The starting design is a 90-residue helical minibinder that lays its first two helices across a largely helical face of a bacterial phosphohydrolase, with a lighter touch from its third.

Target sequence: MRLSPQFEKALIYATRIHGGKLRKKTRIPYIAHILGVTAIALEYGANETEAIAALLHDAVEDCGGAKRLRDIEHKFGKRVARIVEDCTDTDQTPKPPWLERKKAYVEHVRHASMPTKLVSASDKLHNIRAILMDYRQEDS

Starting binder sequence: LIAVLISLLFYFIFAEALKESIKSSSSSSSSVKSLEQLKRAIMEHAKELYSVIKKIYDSVSDDDDDDDDDEEEKDLIKQLMKMIKRFLKR

Modelled complex:
């Protein structure tokens, strides 16, 4: 697969909107998470639309809500924006009571588009690996 | 500790939801294969993370229980671990 200048624009955009942010309780720049998720997505066969969405998957939640989503749609198109919007819903951990909210969460994941599933799964894998890395460093 | 356990519970729930979605698909497309591989990777890493957390929890819980207002927190931790254990038997 070949990545176009649109991917380069998305990289720059993601770096700017997450600039200065750190990964929670660390000194690691937040862009490291974004790049890690995108790398996983590409390794697992993401197309350019999905890769751009992976770069931007936290942008709405973290960086400006609906205004951010409209900006993404304008710059990168409706397909990217739709994936990013759907990831925002899929990536939220439900609040208590968890048992009752589990069913709604499962249905939401089941109904997510295949591109959304790919990006969300890549995000979760990166999160788990990051937590494991944190514990392994403290164990050394 | 509770925040990590909640996240871990929903990583397992997410993987289970993917499994059901993949199972209901009649397609063996490359997208479905990739999602299956991602699901497996999530499950493997989540099981490893639980093992690490459990070792840490067991080593800390061997200490004396000095804080009585933590009883509700301890019950929640045990509830979360019980829910997670249901996924480990798969």
């Amino acid at each position: 697969m070949r990545l176009s200048p649109q991917f380069e624009k998305a990289l720059i955009y993601a770096t700017r909107i997450h600039g200065g942010k750190l990964r929670k309780k660390t000194r690691i720049p937040y862009i490291a998470h974004i790049l890690g998720v995108t790398a996983i997505a590409l390794e697992y066969g993401a197309n350019e639309t999905e890769a751009i969405a992976a770069l931007l998957h936290d942008a709405v939640e973290d960086c400006g809500g609906a205004k951010r989503l409209r900006d993404i749609e304008h710059k990168f198109g409706k397909r990217v924006a739709r994936i990013v919007e759907d990831c925002t819903d899929t990536d939220q951990t439900p609040k208590p009571p968890w048992l009752e909210r589990k069913k709604a969460y499962v249905e939401h994941v089941r109904h997510a588009s295949m591109p959304t599933k790919l990006v969300s799964a890549s995000d979760k894998l990166h999160n788990i690996r990051a937590i494991l890395m944190d514990y392994r460093q403290e164990d050394s | 500790l509770i925040a990590v356990l909640i996240s871990l519970l929903f990583y397992f729930i997410f993987a289970e939801a993917l499994k059901e979605s993949i199972k209901s698909s009649s397609s063996s497309s490359s997208s479905v294969k990739s999602l299956e591989q991602l699901k497996r990777a999530i499950m493997e890493h989540a099981k490893e993370l639980y093992s690490v957390i459990k070792k840490i929890y067991d080593s800390v819980s061997d200490d004396d229980d000095d804080d009585d207002d933590d009883e509700e927190e301890k019950d929640l931790i045990k509830q979360l671990m019980k829910m997670i254990k249901r996924f480990l038997k798969r």

On the binder's first helix, I6, F10, I13, F14 and A17 cover a patch that includes target W98, Y105, V106 and V109. On the second, L35, L38, I42 and L49 follow a hydrophobic strip running from target M114 through L118, L125 and I128 to Y135, while binder E48 forms a salt bridge with target R136.

All structures here are predicted, and each effect comes from comparing computed interfaces rather than from measurement. Every trial applies several swaps to the parent sequence, the best binder so far.

## Trial 1

With E48Q/L49I/L76K, predicted affinity decreases. Binder Q48 keeps only a hydrogen bond to target R136 in place of the salt bridge, I49 no longer reaches target Y135, and K76 gives up the leucine's contact with target W98. Any of these losses could contribute, and the swaps are discarded.

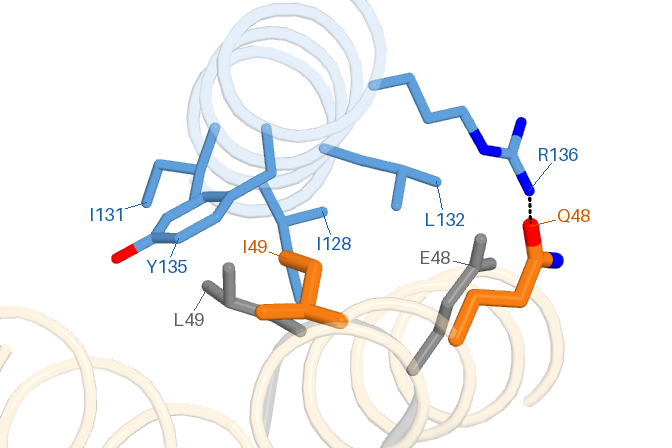
L49I and E48Q near target I128, I131, L132, Y135 and R136, with old side chains gray, new ones orange and target residues blue. Here and below, any dashes link polar atoms that lie close in one sampled model; the text goes by what most predictions agree on, which may be fewer bonds.

## Trial 2

I6Y/F10Y/A17M is predicted to bind better. Binder Y6 spans target W98 and L99, while Y10 leaves target T93, P94 and Y105 for K102, V106 and K124, keeping W98. Binder M17 adds target R110 to the alanine's contacts with V106 and V109. The larger side chains probably cover this patch more fully, though their separate shares are unknown. This design becomes the parent sequence.

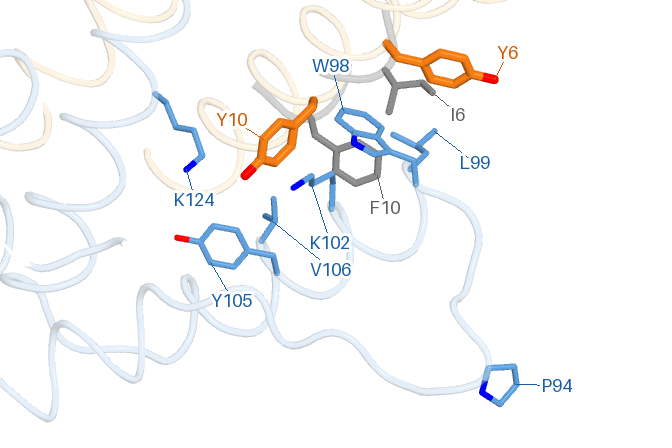
F10Y and I6Y among target P94, W98, L99, K102, Y105, V106 and K124.

## Trial 3

E20R/L38S/A46S is predicted to be severely damaging. Reversing the charge at binder position 20 removes a salt bridge to target R110. The small, polar S38 only grazes target Y44, L118 and A121, against which leucine sits snugly, and position 46 has little contact either way. The lost ion pair and underfilled hydrophobic site are the likeliest causes.

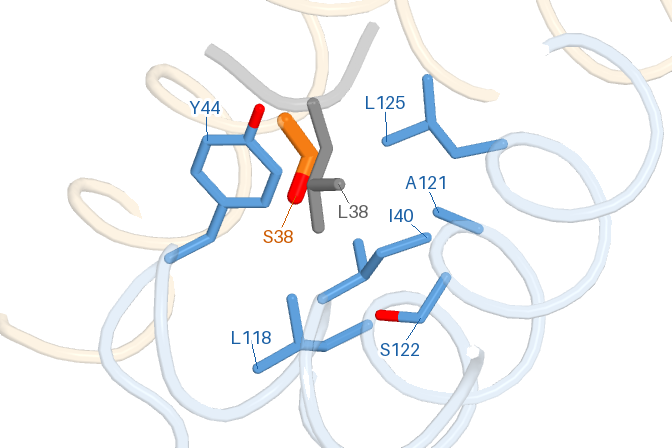
L38S facing target Y44, L118, A121 and L125.

## Trial 4

Y6P/L38F/L49M is predicted to bind worse. Binder F38 extends to target I40, S122 and L125, but P6 loses target L99 and M49 loses target Y135. Proline also lacks the backbone NH used in helical hydrogen bonding. These costs may mask any benefit from the phenylalanine.

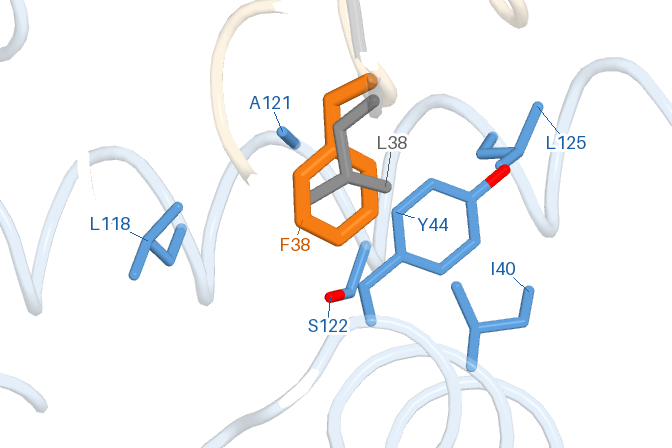
L38F with target I40, Y44, L118, A121, S122 and L125.

## Trial 5

Under Y6R/L9S/M17Y, predicted affinity decreases sharply. Binder positions 6 and 9 both let go of target L99, and Y17 trades target V109 for E107. Reduced cover of these nonpolar side chains plausibly accounts for the drop.

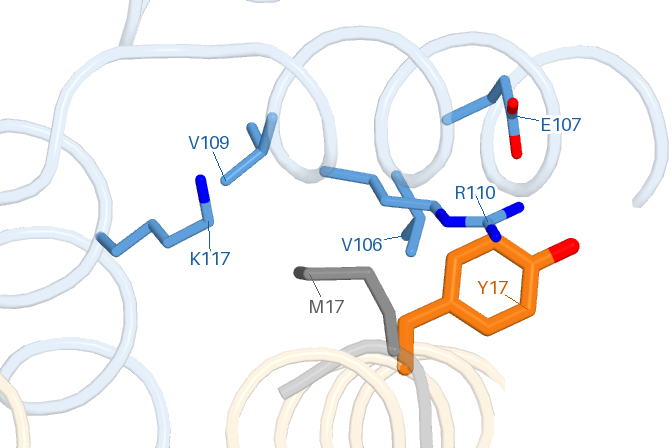
M17Y beside target V106, E107, V109 and R110.

## Trial 6

Y11K/E20W/S34L is predicted to bind much worse. Binder W20 rests against target R110 without a salt bridge, and L34 exchanges a hydrogen bond to the target's Y44 backbone for packing against Y44, G45 and L118. Binder K11 adds target N127 but places a positive charge beside target K124. The extra packing apparently cannot offset the poorer polar match.

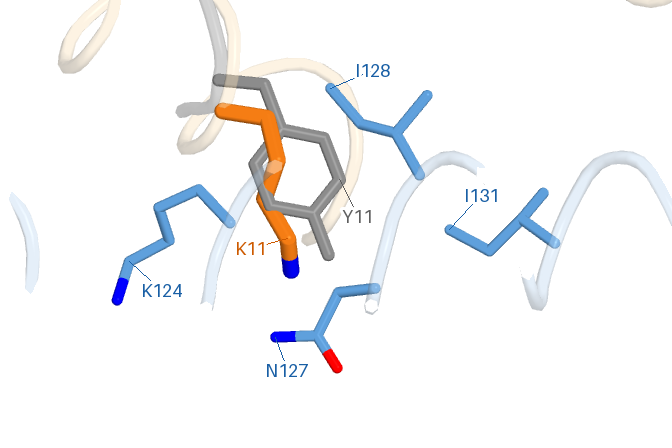
Y11K near target K124, N127, I128 and I131.

## Trial 7

Y11L/M17R/V32L is predicted to be strongly damaging. Binder L11 retains the tyrosine's partners, and L32 settles against target M114. Binder R17 pairs with target E107, but it loses target V109 and lies close to the like-charged R110. Repulsion and lost hydrophobic contact may outweigh the new salt bridge.

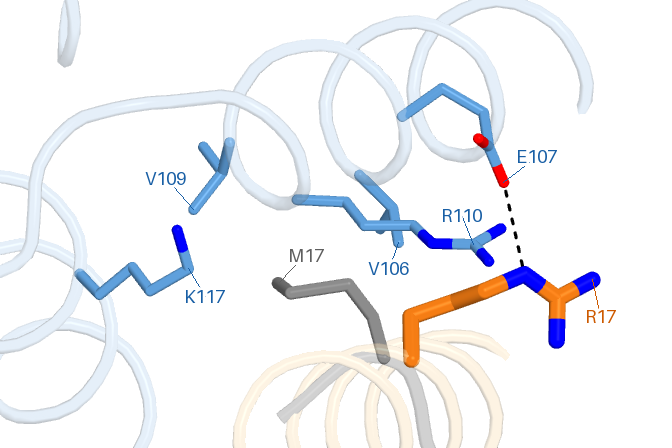
M17R with target V106, E107, V109 and R110.

## Trial 8

F14Y/M17R/L49Y brings a large decrease in predicted affinity. Binder Y14 gains hydrogen bonds to target S120 and the A121 backbone, and Y49 adds target I128. However, binder R17 again abandons target V109 and sits near the charge of R110. Arginine is a recurring suspect, although burying the new hydroxyl groups could also be costly.

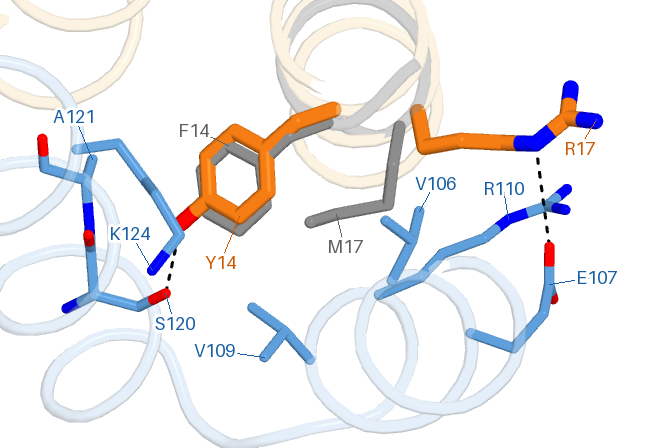
F14Y and M17R among target E107, V109, R110, S120 and A121.

## Trial 9

Y11F/E20Q/A41G is predicted to bind far worse. Binder F11 still meets target K124 and I128, but Q20 offers target R110 only a neutral hydrogen bond, and G41 scarcely reaches target L125. The missing charge may matter, as may glycine's tendency to destabilize helices.

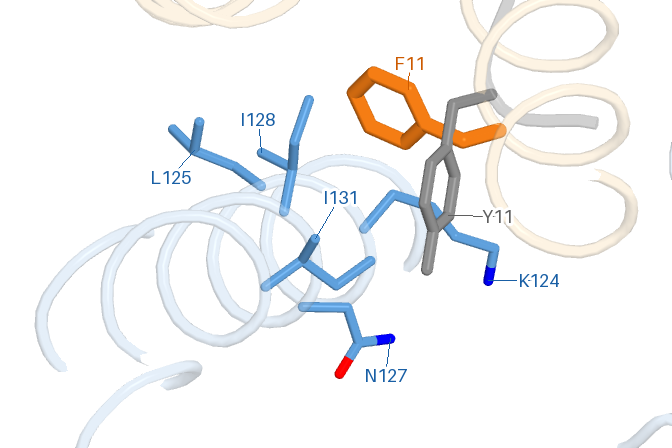
Y11F alongside target K124, L125, N127, I128 and I131.

## Trial 10

For S7R/M17F/L49Y, predicted affinity decreases steeply. Binder R7 reaches target I131, and F17 adds target K117 to the methionine's partners. Meanwhile, target Y135 loses binder positions 4 and 49, and target V106 loses binder Y10 and I13. The bulkier residues may be shifting the helices away from their former seating.

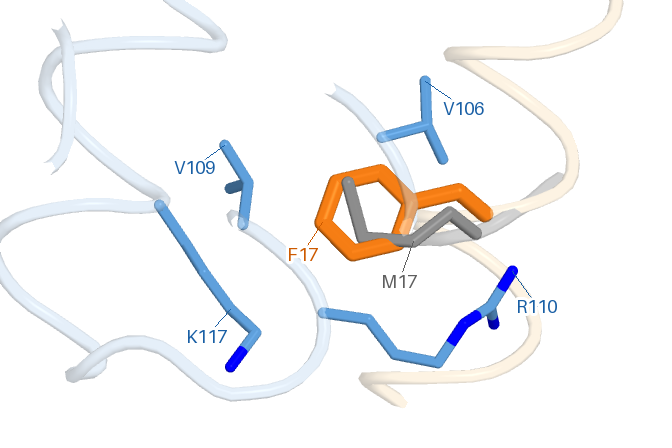
M17F next to target V106, V109, R110 and K117.

## Trial 11

S7Q/E20D/I53L is predicted to be tolerated, with no clear gain. Binder Q7 makes firmer contact with target W98, while L53 slips away from target Y135. The shorter D20 preserves the salt bridge to target R110. Since the designs carrying arginine, tryptophan or glutamine here all fare much worse, negative charge seems more important than length. The parent sequence from trial 2 is retained.

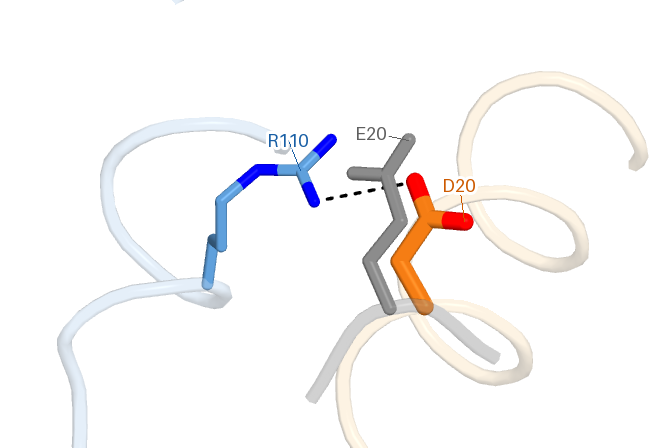
E20D opposite target R110.

## Trial 12

With L1M/S31M/I56K, predicted affinity increases. Where serine only brushes target M114, binder M31 lies against M114, P115 and L118. Binder K56 keeps contact with target Y135 and adds a salt bridge to E138, a dual role suited to lysine's long carbon chain and charged tip. Position 1 has no stable contact before or after, so the gain probably arises at one or both ends of the second helix. All three swaps enter the parent sequence.

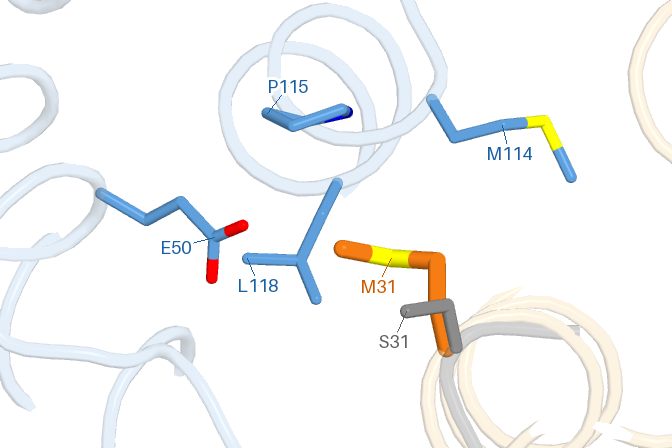
S31M with target E50, M114, P115 and L118.

## Trial 13

S21T/I53L/E71K leaves predicted affinity essentially unchanged. Binder T21 touches target M114 as well as K117, L53 holds target Y135 this time, and position 71 remains without a lasting partner. The interface swaps are conservative, which may explain the flat result, and the parent sequence stands.

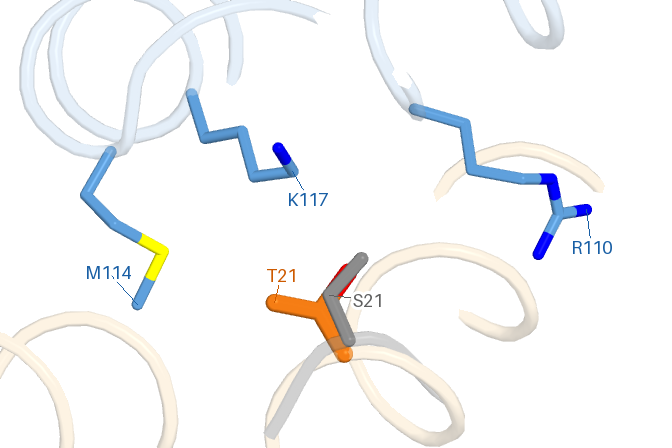
S21T near target R110, M114 and K117.

## Trial 14

Y11F/Q37R/I53L is predicted to bind about as well as the parent sequence, which is kept. Binder F11 adds target N127 and I131, while R37 and L53 maintain the contacts with target Y44 and Y135, respectively. The tyrosine hydroxyl appears dispensable, which points toward E20Q or A41G as the trouble in trial 9.

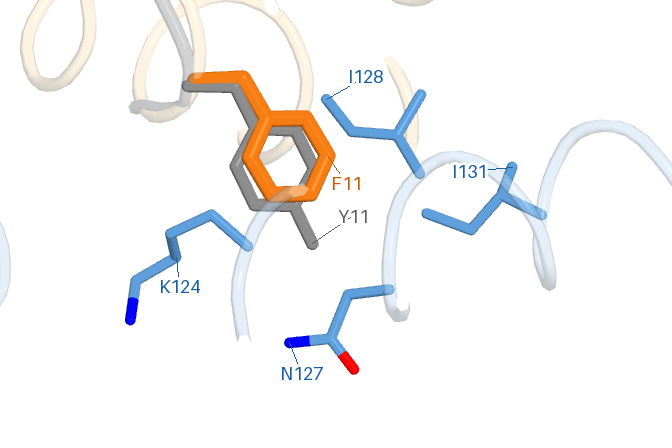
Y11F facing target K124, N127, I128 and I131.

## Trial 15

Y11F/S21T/Q37R is predicted to be tolerated without improving on the parent sequence. Binder F11 and T21 repeat their broader contacts and R37 stays on target Y44, while binder L18 loses target K117. Touching more of the target does not necessarily raise predicted affinity.

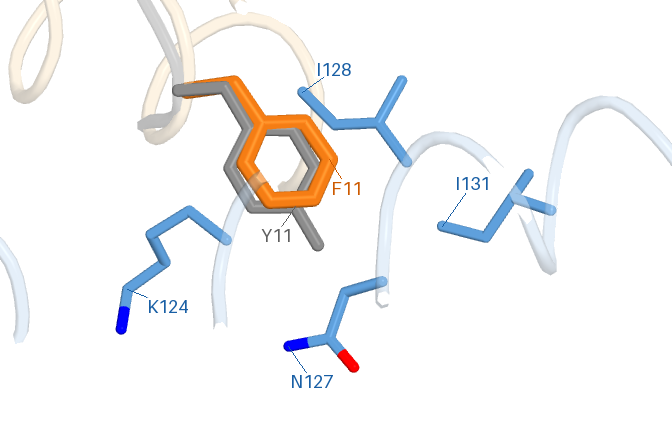
Y11F beside target K124, N127, I128 and I131.

## Trial 16

After Y11F/Q37R/H45A, predicted affinity holds roughly steady. Binder F11 and R37 behave as before, while A45 keeps target I128 but loses the histidine's contacts with L125 and L132. The partly polar imidazole may add little on this hydrophobic strip. These swaps are not carried forward.

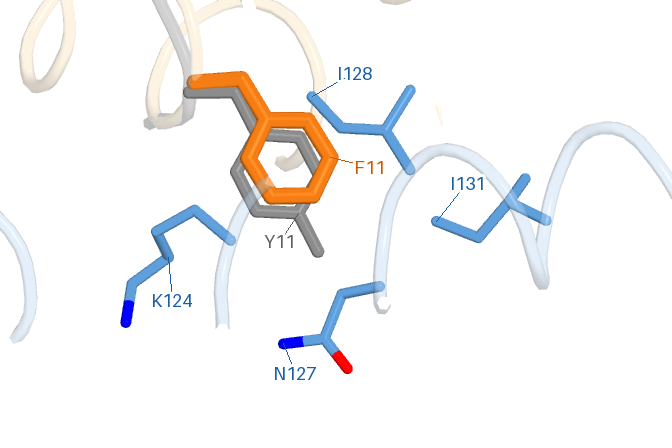
Y11F with target K124, N127, I128 and I131.

## What the predictions favor

The best design is that of trial 12, which combines I6Y/F10Y/A17M with L1M/S31M/I56K and is predicted to bind far better than the start.

Final binder sequence: MIAVLYSLLYYFIFAEMLKESIKSSSSSSSMVKSLEQLKRAIMEHAKELYSVIKKKYDSVSDDDDDDDDDEEEKDLIKQLMKMIKRFLKR

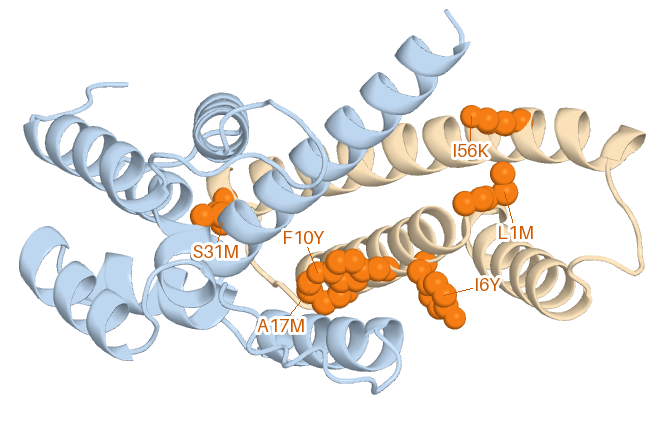
The final complex, with the target pale blue, the binder pale orange and side chains that differ from the start as orange spheres.

The predictions favor two helices with broad hydrophobic faces and complementary charges at their edges, although the grouped swaps make each residue's role an inference. On the binder's first helix, they favor tyrosines at 6 and 10, with L9, over the target surface around W98, L99 and V106. Binder F14 lies against target S120 and A121, and a flexible, uncharged methionine at 17 suits target V106 and V109. On the second helix, they favor methionine at 31 near target M114, leucine at 38 between target Y44 and L118, and leucine at 49 reaching target Y135.

The preferred charges are an acid at binder position 20 for target R110, glutamate at 48 for target R136 and lysine at 56 for target E138. Binder positions 21, 37, 45 and 53 allow some variation, and 11 accepts phenylalanine. The predictions argue against removing the acid at 20, placing arginine or an aromatic ring at 17, shrinking the leucines at 9 and 38 to serine, and introducing proline or glycine into the contacting helices.